# Reading a minibinder's interface with SsrA-binding protein

The starting design is a 68-residue minibinder that lays its third strand and both helices against SsrA-binding protein from Candidatus Kaiserbacteria.

Target: MSPSATLVSHPRARYDFEILETLTAGVSLLGTEVASLKKNQGKLVGSYVKLIKGVPMLLGAHIPPFQVANAPKDYSPTRDRALLLNKKEIAKLERELHEKNLTLIPLRFFRGGPHIKLEIALAKGKKKFDKRETIKKRDISRDIARKI

Starting design: EIYFDELVDGGSIRFAFDPEDNELLVVAPEPGAVYMYVDVEDEADAREQAEELARNPFFVEVLRRLAQ

Predicted complex (target, then binder):
């Protein structure tokens, strides 16, 4: 069994979230991004995964280009990146994310062989306020703004 | 690799099955040479998943923009 090699990890995932389940996803990477990840460059802090029109999408992850001259002219280090999960995994996530108030977060880019993959987690946030308290505070703030 | 050429979306995205590792491969060969991999049970499973991906216009458009 070949050991997996972590290239970039989310340093605060376990601190901010309760990890319930992990999945391995393919990730849409440019050659310049692959080179950067192999040099351990990139940041997953603040990123998340969302299902958009049936496609899991990695949002907010930062990958610098390895050589700026080789990157597309309009390259964004935080571009949206399509992920690849099998059909059964997507169906499960659609159900669980909708019903259980859970979220998907990236844990790490890693090599489980010759290819870079993304480990993602079905997770529950550990925020100080529950979601009802956060919603109530937002609604109060909006009411005040409308009166001004 | 075993390519599913009937699923080619005008030549910009190709699907293939790798029997050695039991993976579906999605390739956008030019100019970025994007490669994505997912585990599958066998060739029939890979074809079924590739067909579903090929029918998803959002997925196809995301990869085409990346390959530009």
């Amino acid at each position: 069994m070949s050991p997996s090699a972590t290239l970039v990890s989310h340093p605060r995932a376990r601190y901010d979230f309760e990890i319930l389940e992990t999945l391995t996803a393919g990730v849409s990477l440019l050659g310049t991004e692959v080179a950067s990840l192999k040099k351990n460059q990139g940041k997953l802090v603040g990123s998340y995964v969302k299902l958009i029109k049936g496609v899991p999408m990695l949002l907010g992850a930062h990958i610098p280009p390895f050589q700026v001259a080789n990157a597309p002219k309009d390259y964004s280090p935080t571009r949206d990146r399509a992920l690849l999960l099998n059909k059964k995994e997507i169906a499960k996530l659609e159900r669980e994310l909708h019903e259980k108030n859970l979220t998907l977060i990236p844990l790490r880019f890693f090599r489980g062989g010759p290819h870079i993959k993304l480990e993602i987690a079905l997770a529950k946030g550990k925020k100080k306020f529950d979601k009802r308290e956060t919603i109530k505070k937002r609604d109060i703030s909006r009411d005040i703004a409308r009166k001004i | 690799e075993i390519y599913f050429d009937e699923l080619v979306d005008g030549g910009s995205i190709r699907f293939a099955f790798d029997p050695e590792d039991n993976e579906l491969l999605v390739v956008a060969p030019e100019p970025g040479a994007v490669y994505m991999y997912v585990d599958v049970e066998d060739e029939a499973d890979a074809r079924e998943q590739a067909e579903e991906l090929a029918r998803n216009p959002f997925f196809v458009e995301v990869l085409r923009r990346l390959a530009q």

The strand pairs with the target's backbone at Gly26, the first helix meets target Leu84, Asn86 and Lys87, and the second covers target Ile52, Val55 and Met57. Every structure and outcome here is computed, with none measured in an assay.

Each round starts from the running best. Replaced residues are the binder's, and the partners they touch are the target's.

## Round 1: aspartate in place of Glu23, methionine in place of Leu24, proline in place of Val34

Q: Glu23 forms a salt bridge with Lys117, Leu24 grazes Leu84, and Val34 rests on Ser28. How do these replacements alter recognition of the target?

A: Predicted recognition worsens greatly, and no reliable pose emerges. Proline lacks a backbone NH and may distort the binding strand.

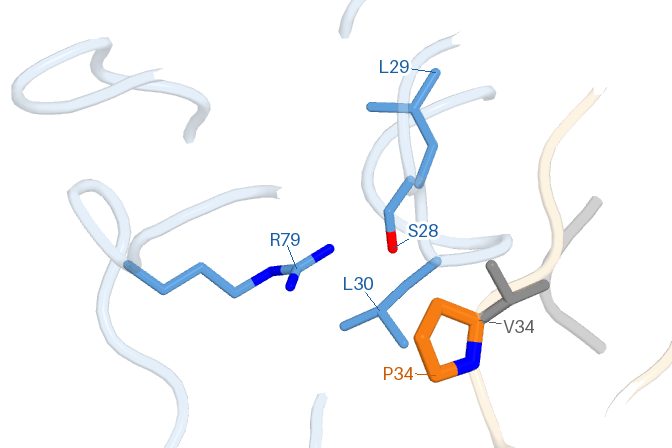
Proline (orange) in place of Val34 (gray), near target Ser28, Leu29 and Leu30 (blue). Only one of the repeated predictions is pictured each time, with dashes for its possible hydrogen bonds; a bond that most other predictions lack is treated as absent in the text.

## Round 2: isoleucine in place of both Glu23 and Leu53

Q: Glu23 pairs with Lys117, and Leu53 leans on Leu84. How would binding shift?

A: It would likely weaken sharply, leaving the binder's placement uncertain. Losing the charge may matter, as may putting a beta-branched residue in a helix.

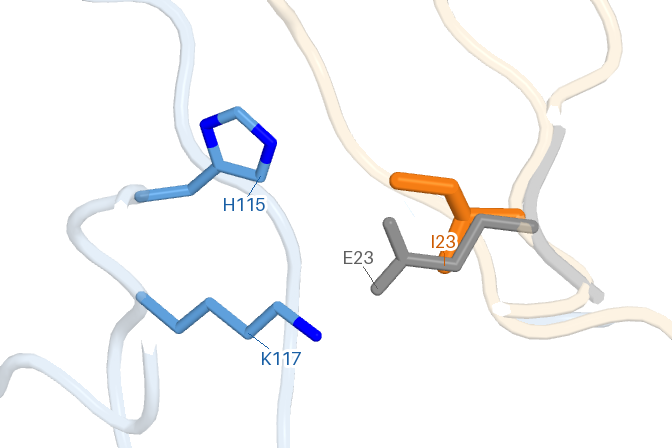
Isoleucine in place of Glu23, with target His115 and Lys117.

## Round 3: glutamine in place of Gly32, tyrosine in place of Phe58, alanine in place of Phe59

Q: Gly32 skims Leu30 and Gly31, Phe58 covers Ile52, Lys53, Val55 and Met57, and Phe59 meets Val55. Is this set beneficial, detrimental or neutral?

A: Detrimental, by prediction. Gln32 reaches Leu30, but Tyr58 loses Met57 and Ala59 scarcely reaches Val55. Thinner hydrophobic cover is a plausible cause.

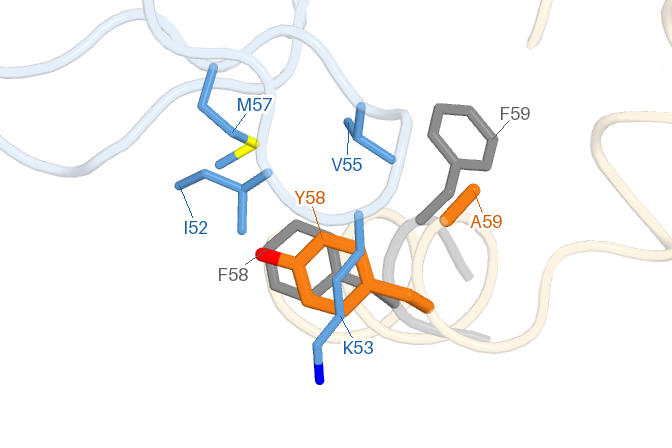
Tyrosine and alanine in place of Phe58 and Phe59, with target Ile52, Val55 and Met57.

## Round 4: tryptophan in place of Glu48, isoleucine in place of Phe59

Q: Glu48 bridges to Lys87, and Phe59 touches Val55. Could you say whether these replacements are likely to hurt?

A: Yes, they are predicted to hurt badly, and no dependable pose forms. Losing either the charge pair or the phenyl ring could be responsible.

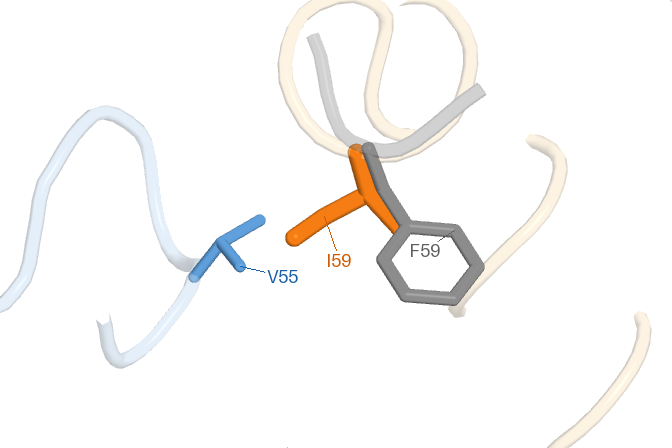
Isoleucine in place of Phe59, with target Val55.

## Round 5: asparagine in place of Asp21, arginine in place of Gly32, alanine in place of Met36

Q: Asp21 has no steady partner, Gly32 skims Leu30 and Gly31, and Met36 spans Val27, Ser28 and Ala82 through Leu84. Better, worse or tie?

A: Better, as modelled, and this becomes the running best. Asn21 brushes Pro114, Arg32 lies against Pro72, and Ala36 keeps Ser28 and Leu84. Binder Phe59 now reaches Leu84 too, so alanine may allow closer seating.

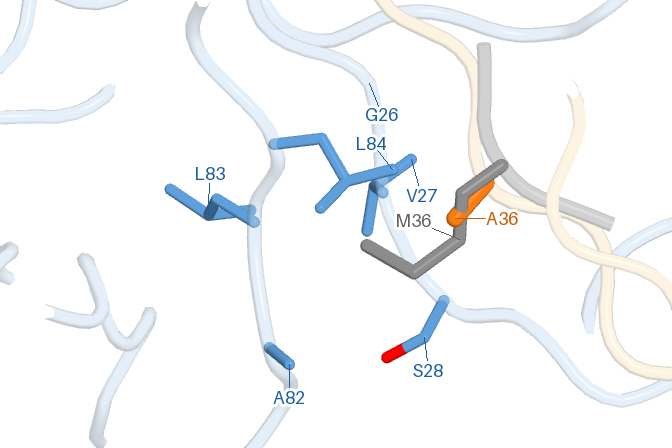
Alanine in place of Met36, with target Val27, Ser28 and Leu84.

## Round 6: glutamine in place of Arg32, glutamate in place of Val34, lysine in place of Glu48

Q: Arg32 touches Pro72, Val34 touches Ser28, and Glu48 pairs with Lys87. What happens to binding?

A: It is expected to fall steeply. Gln32 and Glu34 gain backbone hydrogen bonds to Gly31 and Leu29, but Lys48 has no steady partner. Glu34 brings charge against hydrophobic Leu29 and Leu30, and Lys48 may repel Lys87.

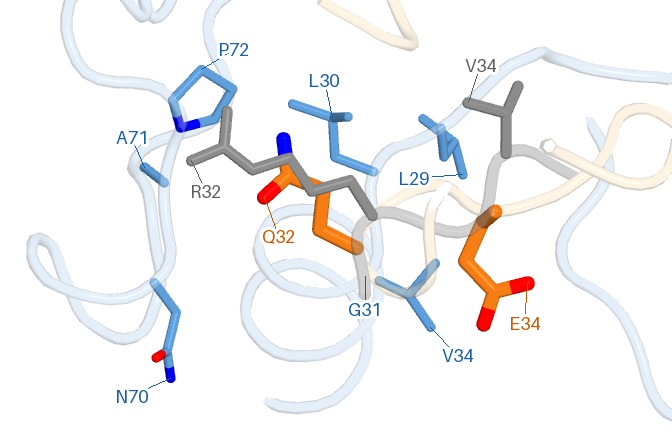
Glutamine and glutamate in place of Arg32 and Val34, with target Leu29, Gly31 and Pro72.

## Round 7: glutamate in place of Gln49, arginine in place of Phe59, isoleucine in place of Leu66

Q: Gln49 meets Asn86 and Lys87's backbone, Phe59 covers Val55 and Leu84, and Leu66 touches Leu30 and Arg79. How does recognition change?

A: Computed recognition worsens greatly, with no trustworthy pose. Arginine's charge probably suits the hydrophobic patch poorly.

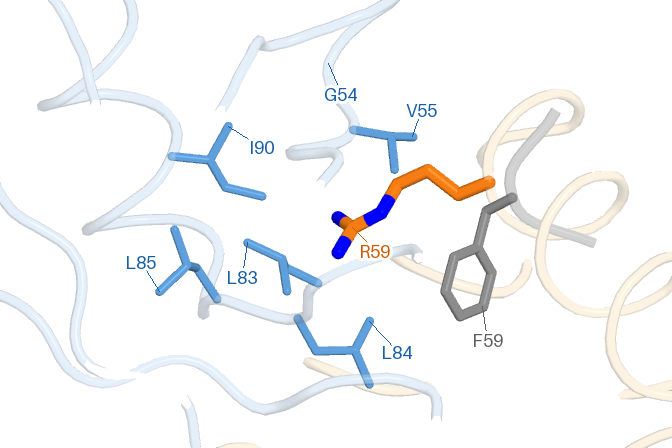
Arginine in place of Phe59, with target Val55 and Leu84.

## Round 8: asparagine in place of Arg32, methionine in place of Asn56

Q: Arg32 rests on Pro72, and Asn56 hydrogen-bonds to Lys53's backbone. How would binding shift?

A: It is predicted to weaken. Asn32 only grazes Leu30, while Met56 lies against Gly54. These contacts seem a poor trade for the proline contact and hydrogen bond.

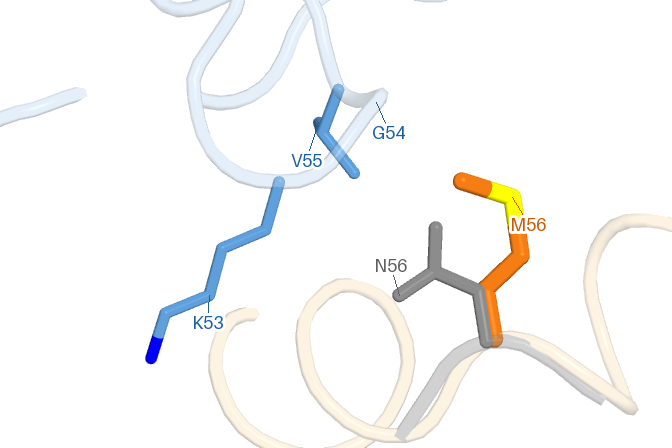
Methionine in place of Asn56, with target Lys53 and Gly54.

## Round 9: tryptophan in place of both Tyr37 and Phe58, leucine in place of Phe59

Q: Tyr37 touches His115 and pairs with Gly26's backbone, while the phenylalanines cover the patch around Val55. Beneficial, detrimental or neutral?

A: Strongly detrimental in the prediction. Trp58 and Leu59 keep their partners and Trp37 adds new ones, including Ile116's backbone, but binder Arg32, Val34 and Leu53 lose contacts. Larger rings may lever the binder out of position.

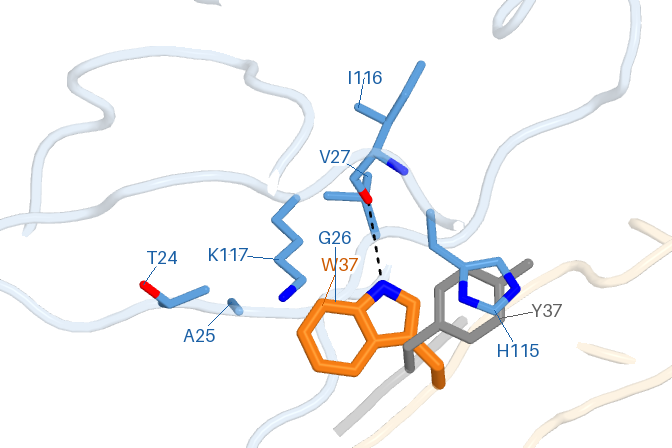
Tryptophan in place of Tyr37, with target Gly26, His115 and Ile116.

## Round 10: glycine in place of Ala36, serine in place of Leu63, methionine in place of Leu66

Q: Ala36 meets Ser28 and Leu84, Leu63 brushes Ser28 and Ala82, and Leu66 touches Leu30 and Arg79. Is this likely to hurt?

A: Yes, the modelled interaction suffers. Met66 adds Ser28 and Leu29, but Gly36 makes only faint contact, Ser63 has no steady partner, and binder Leu53 leaves Leu84. The smaller residues may leave a gap.

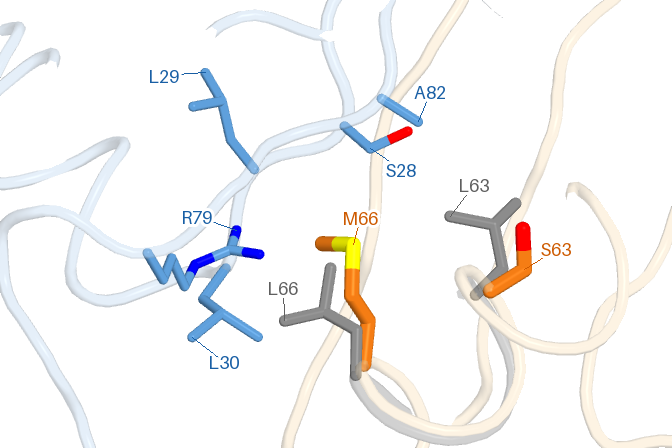
Serine and methionine in place of Leu63 and Leu66, with target Ser28, Leu30 and Arg79.

## Round 11: leucine in place of both Glu23 and Glu48, serine in place of Asn56

Q: The glutamates pair with Lys117 and Lys87, and Asn56 bonds to Lys53's backbone. Better, worse or tie?

A: Far worse by prediction, with no settled pose. Leucine cannot form either salt bridge, which may explain the drop.

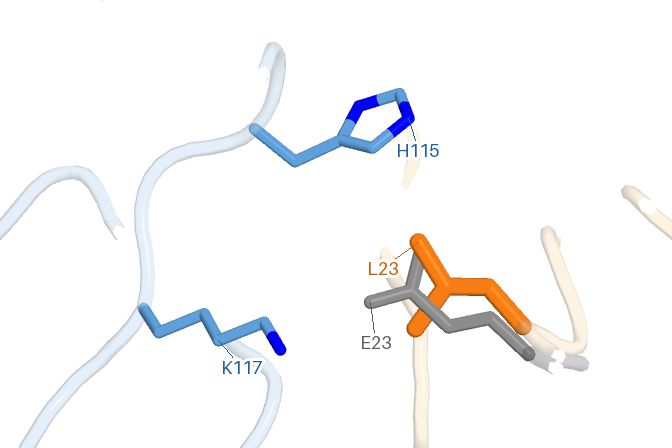
Leucine in place of Glu23, with target His115 and Lys117.

## Round 12: alanine in place of Val26, isoleucine in place of Leu66

Q: Val26 grazes Leu84, and Leu66 meets Leu30 and Arg79. What happens to binding?

A: Predicted binding drops sharply. Ile66 keeps both partners and Ala26 loses only a faint touch, so the contacts explain little. The binder's internal packing may suffer.

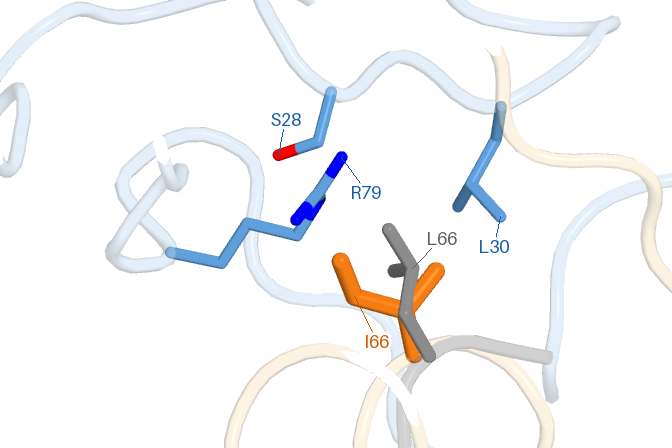
Isoleucine in place of Leu66, with target Leu30 and Arg79.

## Round 13: arginine in place of Glu23, serine in place of Ala33, aspartate in place of Glu41

Q: Glu23 bridges to Lys117, Ala33 skims Leu29 through Gly31, and Glu41 has no steady partner here. How is recognition altered?

A: Modelled recognition worsens greatly. Arg23 merely brushes Pro114, Ser33 and Asp41 hold no lasting contacts, and the binder's third strand changes partners. Repulsion between Arg23 and Lys117 may contribute.

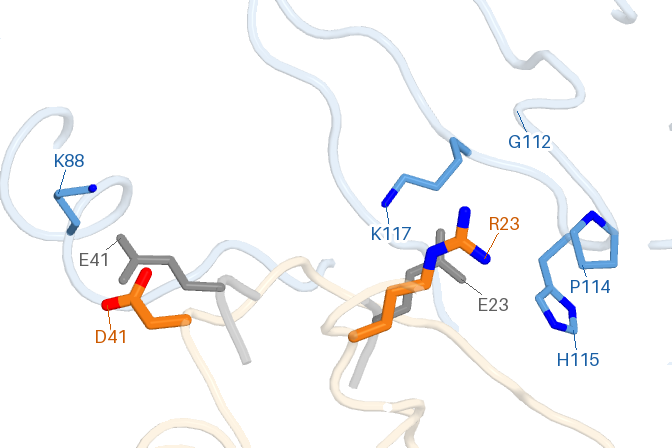
Arginine and aspartate in place of Glu23 and Glu41, with target Lys88, Pro114 and Lys117.

## Round 14: arginine in place of Tyr37, lysine in place of Asp39, leucine in place of Gln49

Q: Tyr37 meets Gly26 and His115, Asp39 pairs with Lys117, and Gln49 contacts Asn86 and Lys87. How would binding shift?

A: It is expected to weaken severely, and no reliable pose appears. Added positive charge near target Lys117 is a likely cause.

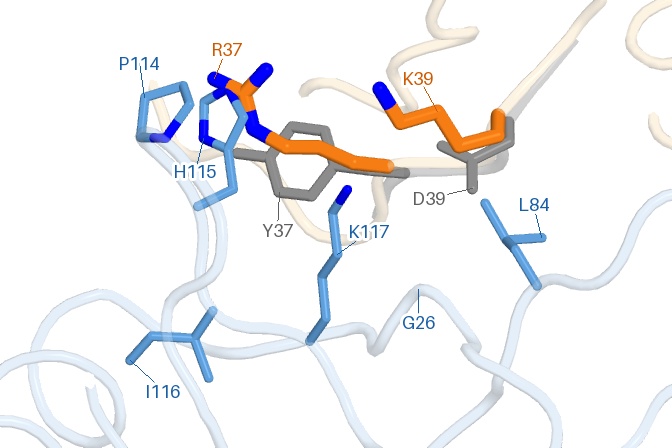
Arginine and lysine in place of Tyr37 and Asp39, with target His115 and Lys117.

## Round 15: leucine in place of Gln49, glycine in place of Leu66

Q: Gln49 touches Asn86 and bonds to Lys87's backbone, and Leu66 meets Leu30 and Arg79. Beneficial, detrimental or neutral?

A: Beneficial, as computed, and both join the running best. Leu49 keeps only Asn86, Gly66 makes faint contact, and binder Tyr37 loses its backbone bond to Gly26. However, binder Val34 gains Leu30 and Phe59 gains Ala82, suggesting a snugger hydrophobic fit.

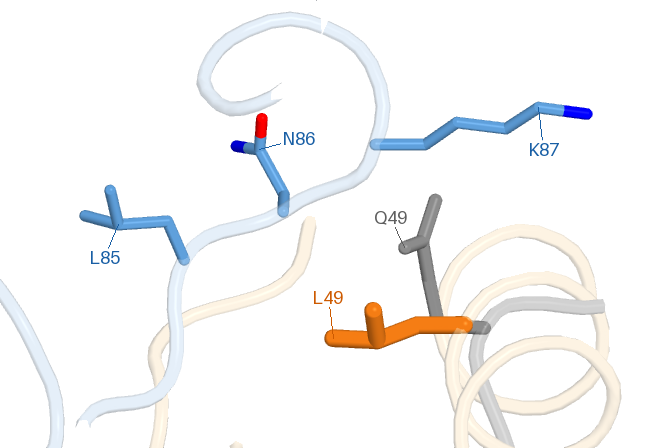
Leucine in place of Gln49, with target Asn86 and Lys87.

## Round 16: valine in place of Leu25, glutamate in place of Ala33, arginine in place of Tyr35

Q: Leu25 has no steady partner, Ala33 skims Leu29 through Gly31, and Tyr35 pairs backbones with Leu29. Is this likely to hurt?

A: No, it is predicted to help, and all three are kept. Their contacts stay the same, while binder Glu48 loses its salt bridge to Lys87. The contacts do not explain the gain.

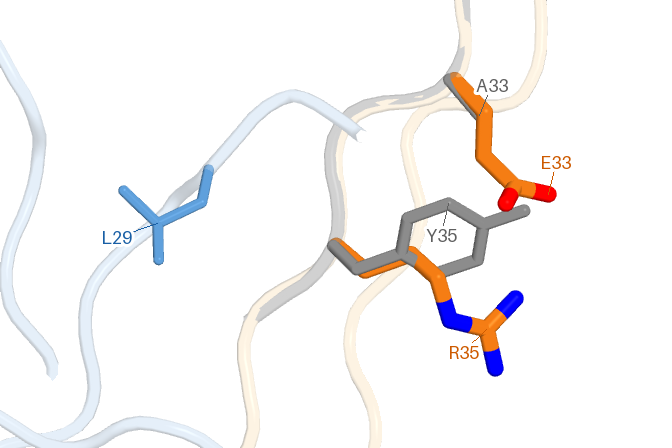
Glutamate and arginine in place of Ala33 and Tyr35, with target Leu29.

## The final design

The overall best combines rounds 5, 15 and 16. It is predicted to bind far better than the start, with a confidently modelled interface.

Final design: EIYFDELVDGGSIRFAFDPENNELVVVAPEPREVRAYVDVEDEADARELAEELARNPFFVEVLRRGAQ

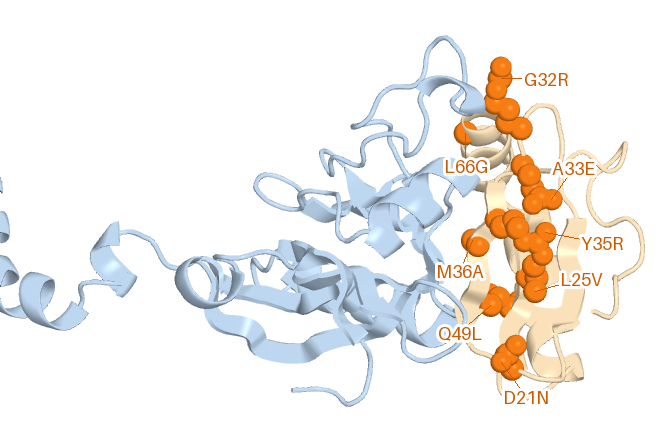
The final complex, with the target pale blue, the binder pale orange and changed side chains as orange spheres.

## What this target wants

Replacements always come in groups here, so individual roles are inferences. The predictions favor a hydrophobic centre: binder Phe58, Phe59 and Val62 over the patch at target Val55 and Met57, and binder Val26, Ala36, Val38 and Leu53 around target Leu84. Alanine appears to suit position 36 better than methionine or glycine.

Around that centre, they favor acidic Glu23 and Asp39 beside target Lys117, Tyr37 on target His115, Val34 on target Ser28, Arg32 on target Pro72, and Asn56 bonded to target Lys53's backbone. Binder position 49 accepts leucine, and position 66 needs no bulk.

They disfavor removing the acid at binder position 23, adding positive charge near target lysines, replacing binder Phe59, or enlarging the interface rings to tryptophan.